# Reading a binder edit by edit: an antibody Fv against CHCHD7 from Cloeon dipterum

The target is coiled-coil-helix-coiled-coil-helix domain-containing protein 7 from the mayfly Cloeon dipterum.

Target sequence: MRNDPAKLTSEYNNPCLKEQELSFKCMHDNNFDRDSCTNVFKNYQVCKEFWNHIKVQRRRDGIKPYMPPPEERDQIKSDYLNSRKKW

Starting binder, an antibody Fv with each chain numbered sequentially from its own first residue: VH: QVQLLESGGKLVKPGGSLRLSCAASGFTFSKYDMIWIRQAPGKGLEWISYIDGDGSNIIYADSLMGRFTISRDNAKNSLYLQMNSLRTEDTAVYYCAREINLEEIFKGSKEVSSHWGQGTLVTVSS VL: DIVMTQSPLSLPVTPGEPASISCRSSQSLLDSFGLTFLEWYLQKPGQSPQLLIYLALLNASGVPDRFSGSGSGTDFTLKISRVEAEDAGVYYCMQDLTGRYTFGGGTKVEIK

Every structure and every effect below is computed by a structure prediction model, and no experiment has confirmed any of it.

## Step 1: light-chain Ser32 to Tyr with light-chain Phe37 to Leu

What happens to affinity for the target when light-chain Ser32 to Tyr and Phe37 to Leu, both in CDR-L1, are introduced together?

Prediction: affinity falls, by a large margin, and the starting design remains the incumbent. Before the edits, the backbone of Ser32 hydrogen-bonds to the target's His53, and Phe37 rests against the target's Arg84. Afterwards the model places neither new side chain with confidence. The added bulk of Tyr may be hard to fit, but this pair cannot say which edit does the harm.

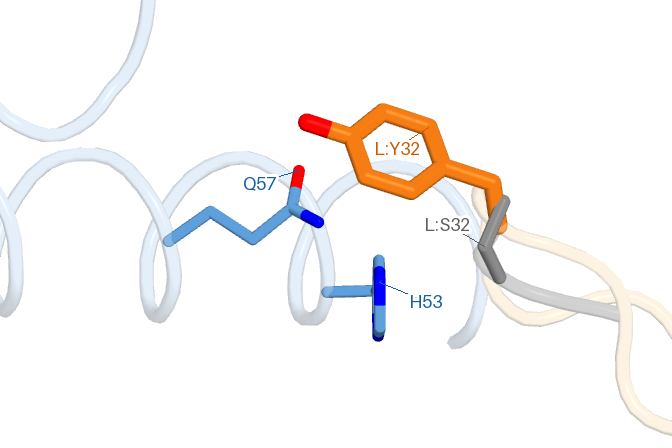
Light-chain Ser32 to Tyr, old side chain gray and new one orange, with the target's His53 and Gln57 in blue. Throughout, dashed lines are the polar contacts of just the one model drawn; the description keeps to bonds found in a majority of the models.

## Step 2: light-chain Leu57 to Tyr

Summarise the binding consequence of light-chain Leu57 to Tyr, an edit in CDR-L2.

Prediction: greatly reduced binding, so the incumbent keeps Leu57. That residue lies against the target's Lys42 and also hydrogen-bonds to it through its backbone. With Tyr, the model finds no position it trusts. A plausible reading is that the larger aromatic ring does not fit where Leu does.

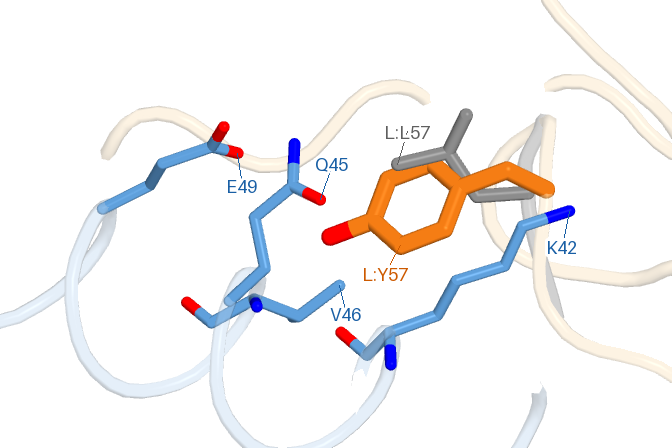
Light-chain Leu57 to Tyr, laid onto the earlier design's pose, with the target's Lys42, Gln45, Val46 and Glu49.

## Step 3: light-chain Phe33 to Leu

If light-chain Phe33 in CDR-L1 became Leu, would the complex with the target be more or less stable?

Prediction: much less stable, and the edit is dropped. Phe33 sits among the target's Phe50, Ile54 and Tyr80, a largely greasy and aromatic neighborhood. Leu is greasy too, yet its placement is uncertain. The likely loss is the broad aromatic ring, which Leu cannot replace.

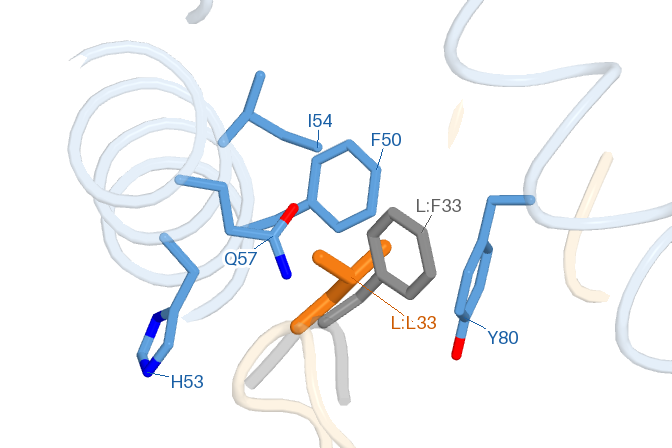
Light-chain Phe33 to Leu, with the target's Phe50, His53, Ile54, Gln57 and Tyr80.

## Step 4: light-chain Phe37 to Val

What happens to affinity when light-chain Phe37, seen in the first step, is changed alone, this time to Val?

Prediction: affinity holds roughly steady, so the incumbent stays as it is, with Phe37. Val still touches the target's Arg84, which suggests that a smaller greasy side chain can serve here. Elsewhere the contacts trade places: light-chain Asp96 and Leu97 lose backbone hydrogen bonds to Arg84, while heavy-chain Tyr50 and Ile59 settle against the target's Lys86.

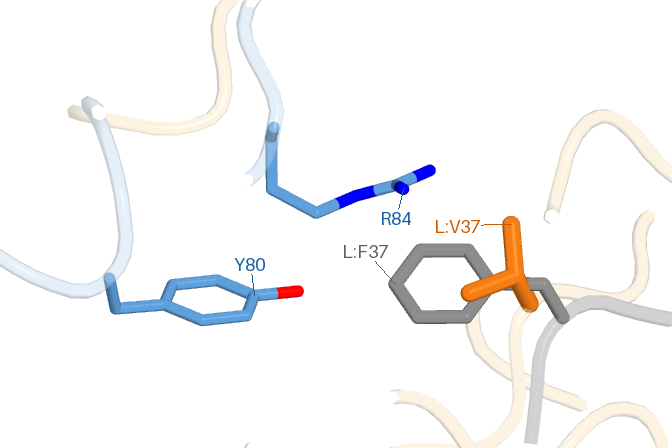
Light-chain Phe37 to Val, with the target's Tyr80 and Arg84.

## Step 5: heavy-chain Glu103 to Leu with light-chain Leu58 to Ile

Summarise the binding consequence of heavy-chain Glu103 to Leu, in CDR-H3, made together with light-chain Leu58 to Ile, in CDR-L2.

Prediction: reduced binding, and neither edit is kept. Both positions hold their old neighbors: residue 103 stays against the target's Leu81, and residue 58 against its Lys42, Asn43 and Val46. What disappears is nearby, including the hydrogen bond from light-chain Ser68 to Lys42. A new salt bridge between heavy-chain Glu99 and the target's Lys85 does not make up the difference. The contacts do not show which edit is responsible.

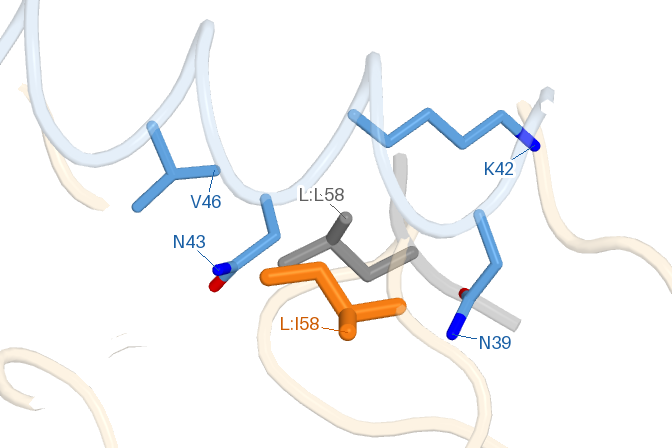
Light-chain Leu58 to Ile, with the target's Asn39, Lys42, Asn43 and Val46.

## Step 6: light-chain Asn59 to Met

If light-chain Asn59 in CDR-L2 became Met, would the complex be more or less stable?

Prediction: less stable, so Asn59 stays. The backbone hydrogen bond to the target's Asn39 survives, as does the side chain's contact there. The losses are next door, where light-chain Leu57 and Ser68 give up their hydrogen bonds to the target's Lys42. Perhaps the longer, nonpolar Met disturbs the surrounding loop.

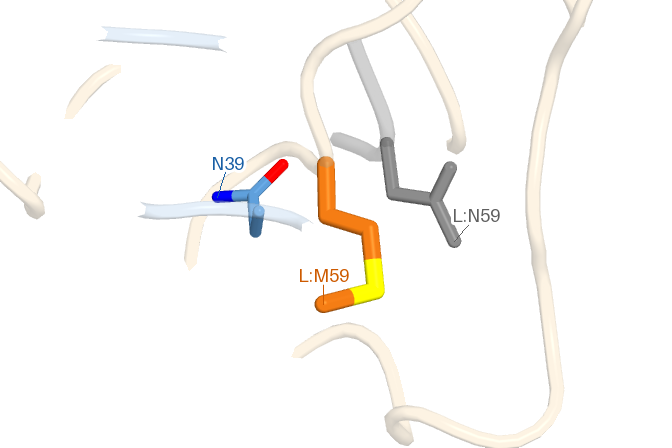
Light-chain Asn59 to Met, with the target's Asn39.

## Step 7: light-chain Arg100 to Pro

What happens to affinity when light-chain Arg100 in CDR-L3 is replaced by Pro?

Prediction: affinity rises, and the design with Pro100 becomes the incumbent. Neither Arg nor Pro makes a lasting contact with the target, so any benefit must be indirect. Light-chain Phe33 now reaches the target's Gln57, and light-chain Tyr101 rests on its Trp87. Pro is rigid and may steady the loop, though the contacts cannot prove it.

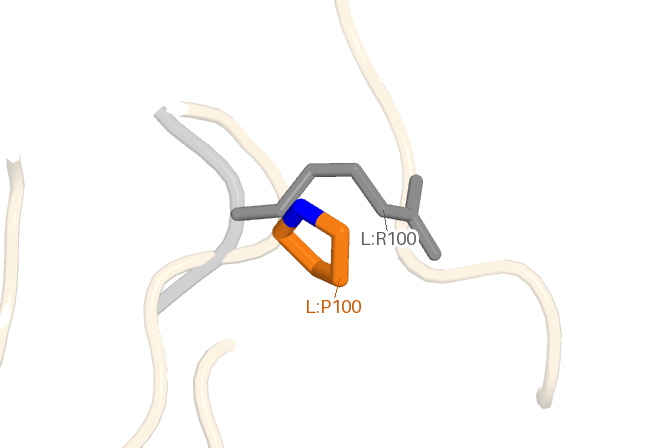
Light-chain Arg100 to Pro, with no target residue close enough to be drawn.

## Step 8: heavy-chain Ile59 to Leu with heavy-chain Phe106 to Arg

Summarise the binding consequence of heavy-chain Ile59 to Leu, in CDR-H2, made together with Phe106 to Arg, in CDR-H3.

Prediction: greatly reduced binding, and the incumbent is unchanged. Ile59 leans on the target's Trp87, while Phe106 contacts its Phe50 and Lys77. Neither replacement is placed reliably. Putting a positive charge near Lys77 in place of a greasy ring looks the likelier problem, but the edits are not tested apart.

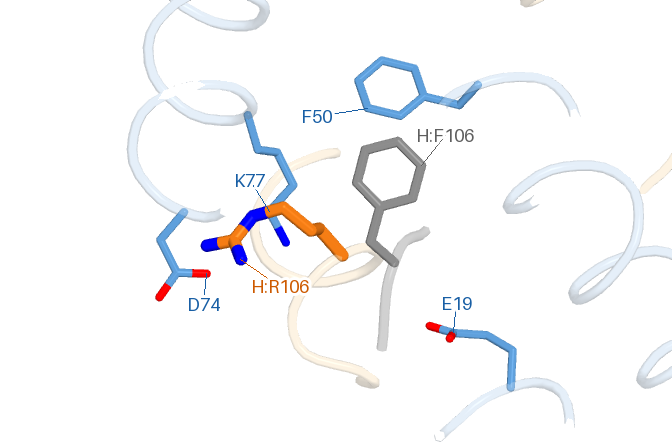
Heavy-chain Phe106 to Arg, laid onto the earlier design's pose, with the target's Glu19, Phe50, Asp74 and Lys77.

## Step 9: light-chain Asn59 to Gln

If light-chain Asn59 became Gln, keeping the same chemical group on a longer side chain, would the complex be more or less stable?

Prediction: much less stable, so Asn59 is retained. The backbone hydrogen bond to the target's Asn39 is again intact, so it cannot account for the drop. Light-chain Ser68 loses its hydrogen bond to Lys42, and Phe33 loses its contact with Gln57. Polarity alone does not seem to be enough; the extra length may matter.

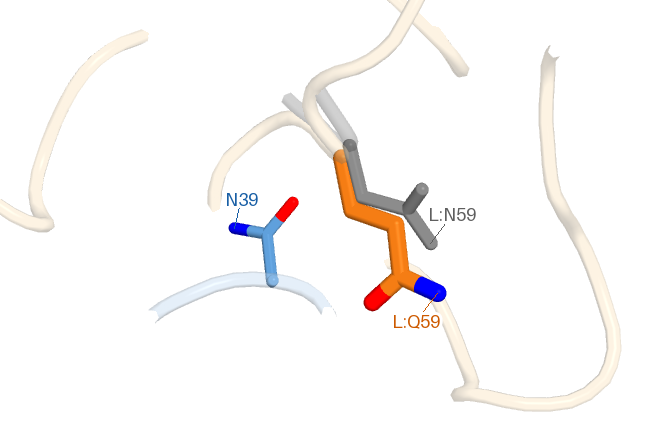
Light-chain Asn59 to Gln, with the target's Asn39.

## Step 10: light-chain Leu58 to Pro

What happens to affinity when light-chain Leu58 in CDR-L2 becomes Pro?

Prediction: affinity falls sharply, and Leu58 stays. Leu covers the target's Lys42 and Asn43; Pro has no dependable placement. Pro is smaller and more rigid than Leu, which probably leaves this patch poorly covered.

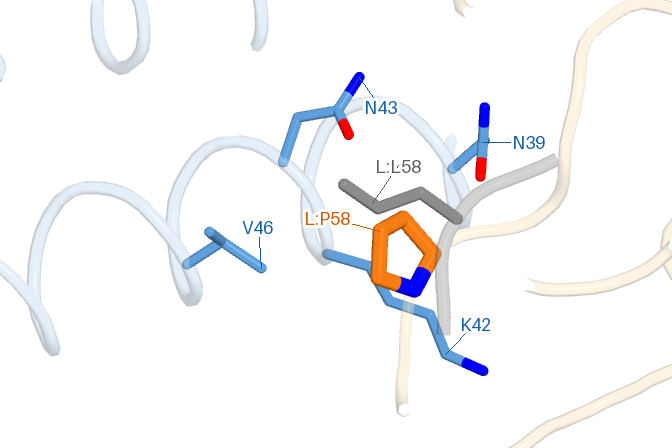
Light-chain Leu58 to Pro, with the target's Asn39, Lys42, Asn43 and Val46.

## Step 11: heavy-chain Gly108 to Leu with light-chain Asp31 to Arg

Summarise the binding consequence of heavy-chain Gly108 to Leu, in CDR-H3, made together with light-chain Asp31 to Arg, in CDR-L1.

Prediction: greatly reduced binding, with neither edit carried forward. Gly108 only grazes the target's Glu19, Leu22 and Asn43, whereas Asp31 hydrogen-bonds to its Tyr80. Both new side chains are poorly resolved. Reversing the charge at position 31 may cost that hydrogen bond, but the fault cannot be assigned from the pair.

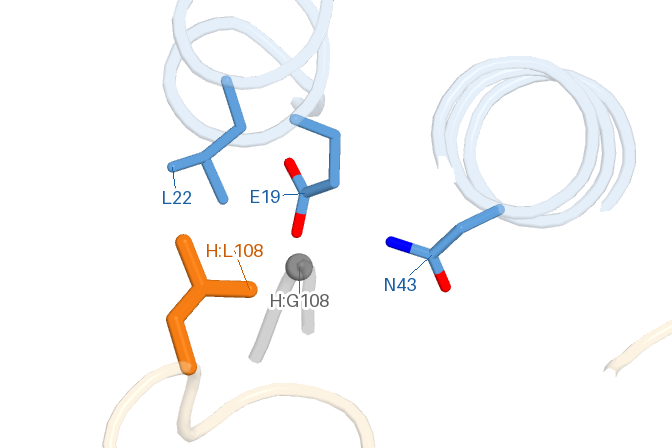
Heavy-chain Gly108 to Leu, laid onto the earlier design's pose, with the target's Glu19, Leu22 and Asn43.

## Step 12: light-chain Asn59 to Ser with light-chain Tyr101 to Leu

If light-chain Asn59 became Ser and Tyr101, in CDR-L3, became Leu, would the complex be more or less stable?

Prediction: less stable, and the incumbent holds. Ser59 keeps the backbone hydrogen bond to the target's Asn39, and Leu101 still touches its Trp87. Yet light-chain Leu57 and Ser68 lose their hydrogen bonds to Lys42, and Phe33 lets go of Gln57. The loss may lie in these neighbors, and the two edits share the blame undivided.

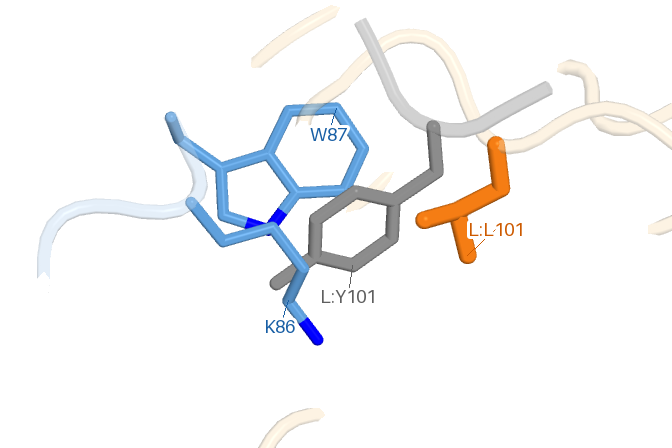
Light-chain Tyr101 to Leu, with the target's Lys86 and Trp87.

## Step 13: light-chain Ser32 to Tyr

What happens to affinity when light-chain Ser32 to Tyr returns, now without a partner edit?

Prediction: affinity falls by a large margin, and Ser32 remains. In the incumbent, Ser32 makes only light contact with the target's His53 and Gln57; Tyr gets no trustworthy position. This step isolates the edit, and the sheer size of Tyr is the simplest suspect.

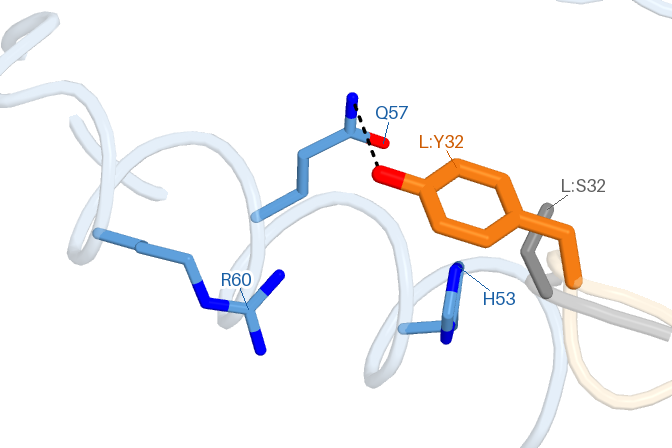
Light-chain Ser32 to Tyr, with the target's His53, Gln57 and Arg60.

## Step 14: heavy-chain Glu103 to Ser with heavy-chain Gly108 to Leu

Summarise the binding consequence of heavy-chain Glu103 to Ser made together with Gly108 to Leu, both in CDR-H3.

Prediction: enhanced binding, so both edits join Pro100 in the new incumbent. Ser103 merely skims the target's Lys77 and Leu81, where Glu103 had rested on Leu81. Leu108, by contrast, settles against the target's Val40 and Asn43, which Gly had no side chain to cover. That greasy contact may help, but the gain belongs to the pair.

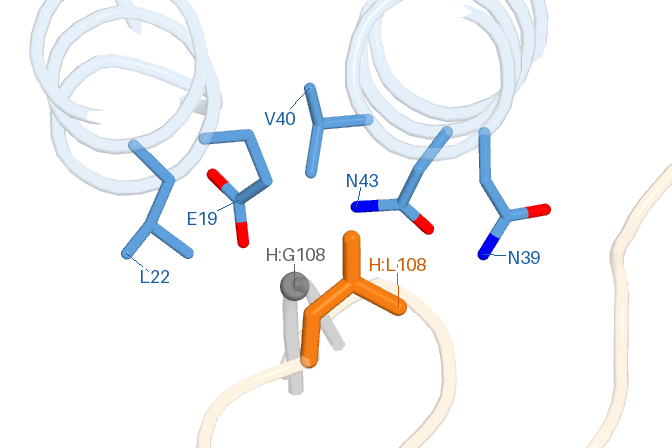
Heavy-chain Gly108 to Leu, with the target's Glu19, Leu22, Asn39, Val40 and Asn43.

## Step 15: heavy-chain Leu108 to Lys

If the incumbent's heavy-chain Leu108 became Lys, would the complex be more or less stable?

Prediction: much less stable, so Leu108 stays. Lys leaves the target's Val40 and Asn43 and lies beside its Lys18, where like charges probably repel. Heavy-chain Phe106 also shifts, losing Glu19, Val46 and a backbone hydrogen bond to Asn43 while gaining Lys77 and Leu81.

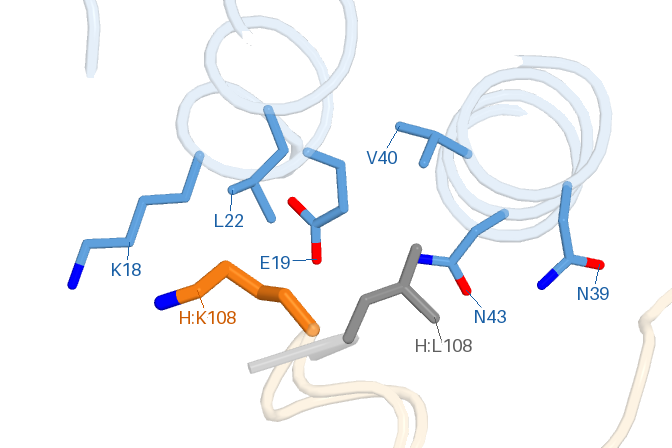
Heavy-chain Leu108 to Lys, with the target's Lys18, Glu19, Leu22, Asn39, Val40 and Asn43.

## Step 16: light-chain Leu57 to Trp

What happens to affinity when light-chain Leu57 becomes Trp?

Prediction: affinity falls sharply, and Leu57 is kept. Its backbone hydrogen bond to the target's Lys42 is the contact at stake, and Trp is not placed with any certainty. As with Tyr at this position, excess bulk is a reasonable inference.

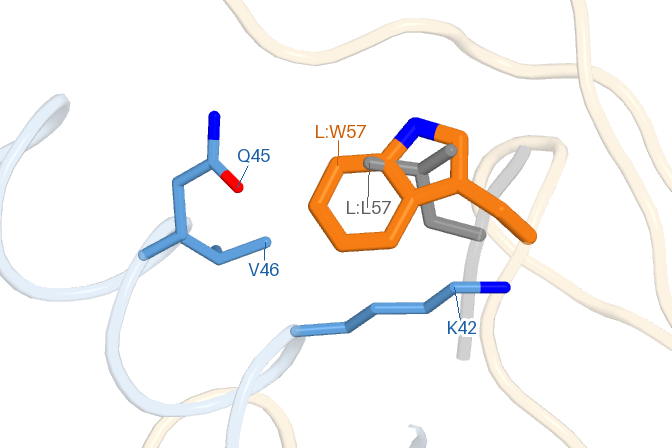
Light-chain Leu57 to Trp, with the target's Lys42, Gln45 and Val46.

## Step 17: light-chain Leu30 to Arg with light-chain Tyr101 to Gln

Summarise the binding consequence of light-chain Leu30 to Arg, in CDR-L1, made together with Tyr101 to Gln, in CDR-L3.

Prediction: enhanced binding, and both edits are carried forward. Residue 30 has no lasting target contact before or after, and Gln101 touches the target's Lys86 and Trp87 only lightly. Light-chain Gly99 gains a backbone-to-backbone hydrogen bond with Lys86, while heavy-chain Asp33 loses a salt bridge to Lys85. Heavy-chain Lys107 also no longer sits near the like-charged Lys77, which may help. The contacts do not separate the two edits.

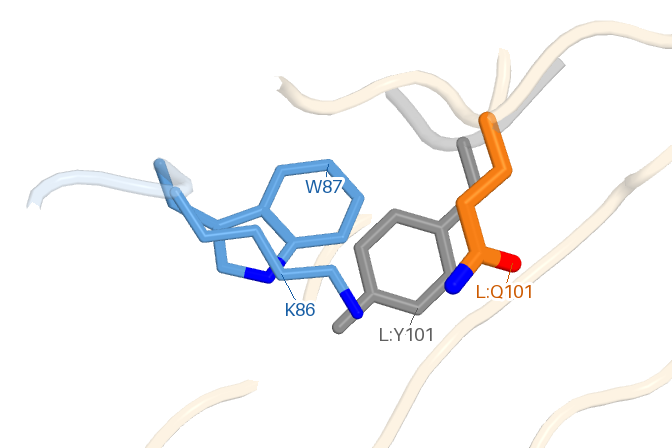
Light-chain Tyr101 to Gln, with the target's Lys86 and Trp87.

## The design that results

The last incumbent is the overall best, predicted to bind far better than the start. It carries heavy-chain Glu103 to Ser and Gly108 to Leu, and light-chain Leu30 to Arg, Arg100 to Pro and Tyr101 to Gln.

Final binder, heavy and light chains: VH: QVQLLESGGKLVKPGGSLRLSCAASGFTFSKYDMIWIRQAPGKGLEWISYIDGDGSNIIYADSLMGRFTISRDNAKNSLYLQMNSLRTEDTAVYYCAREINLSEIFKLSKEVSSHWGQGTLVTVSS VL: DIVMTQSPLSLPVTPGEPASISCRSSQSLRDSFGLTFLEWYLQKPGQSPQLLIYLALLNASGVPDRFSGSGSGTDFTLKISRVEAEDAGVYYCMQDLTGPQTFGGGTKVEIK

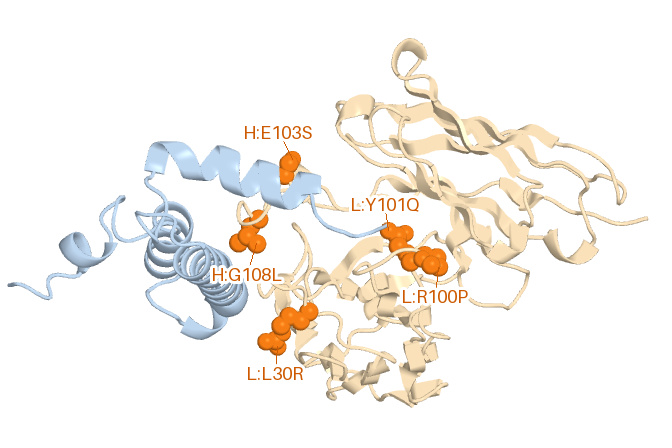
The whole final complex, target pale blue and binder pale orange, with side chains that differ from the start as orange spheres.

## What this target wants from a binder

The predictions favor a greasy, well-fitted center. Light-chain Phe33 should stay aromatic against the target's Phe50, Ile54 and Tyr80, since Leu fails there. Heavy-chain Phe106 lies on Phe50, Val46 and Cys47; Arg there fares badly, though only alongside another edit. At heavy-chain 108, Leu is clearly favored over Lys, while its advantage over Gly is seen only in a pair.

Around the target's Lys42, the light chain needs modest, exact side chains. Leu57 should not become Tyr or Trp, nor Leu58 become Pro. Asn59 outperforms Met and Gln, and probably Ser, which was tried only with a second edit. Ser32 should stay small, as Tyr is costly even alone.

At the target's basic, Trp-ended tail, the final model pairs light-chain Asp96 with Arg84 and Lys86, and heavy-chain Glu99 with Lys86. Heavy-chain Trp47, Tyr50 and Ile59 cover Trp87. Acidic and greasy side chains therefore look suitable here, though no edit tests those acids directly. Light-chain 37 is more forgiving: Val does about as well as Phe.

Avoid, then, oversized side chains in the tight light-chain loops and added positive charge beside the target's lysines. Positions without direct contact still deserve attention, as Arg100 to Pro suggests.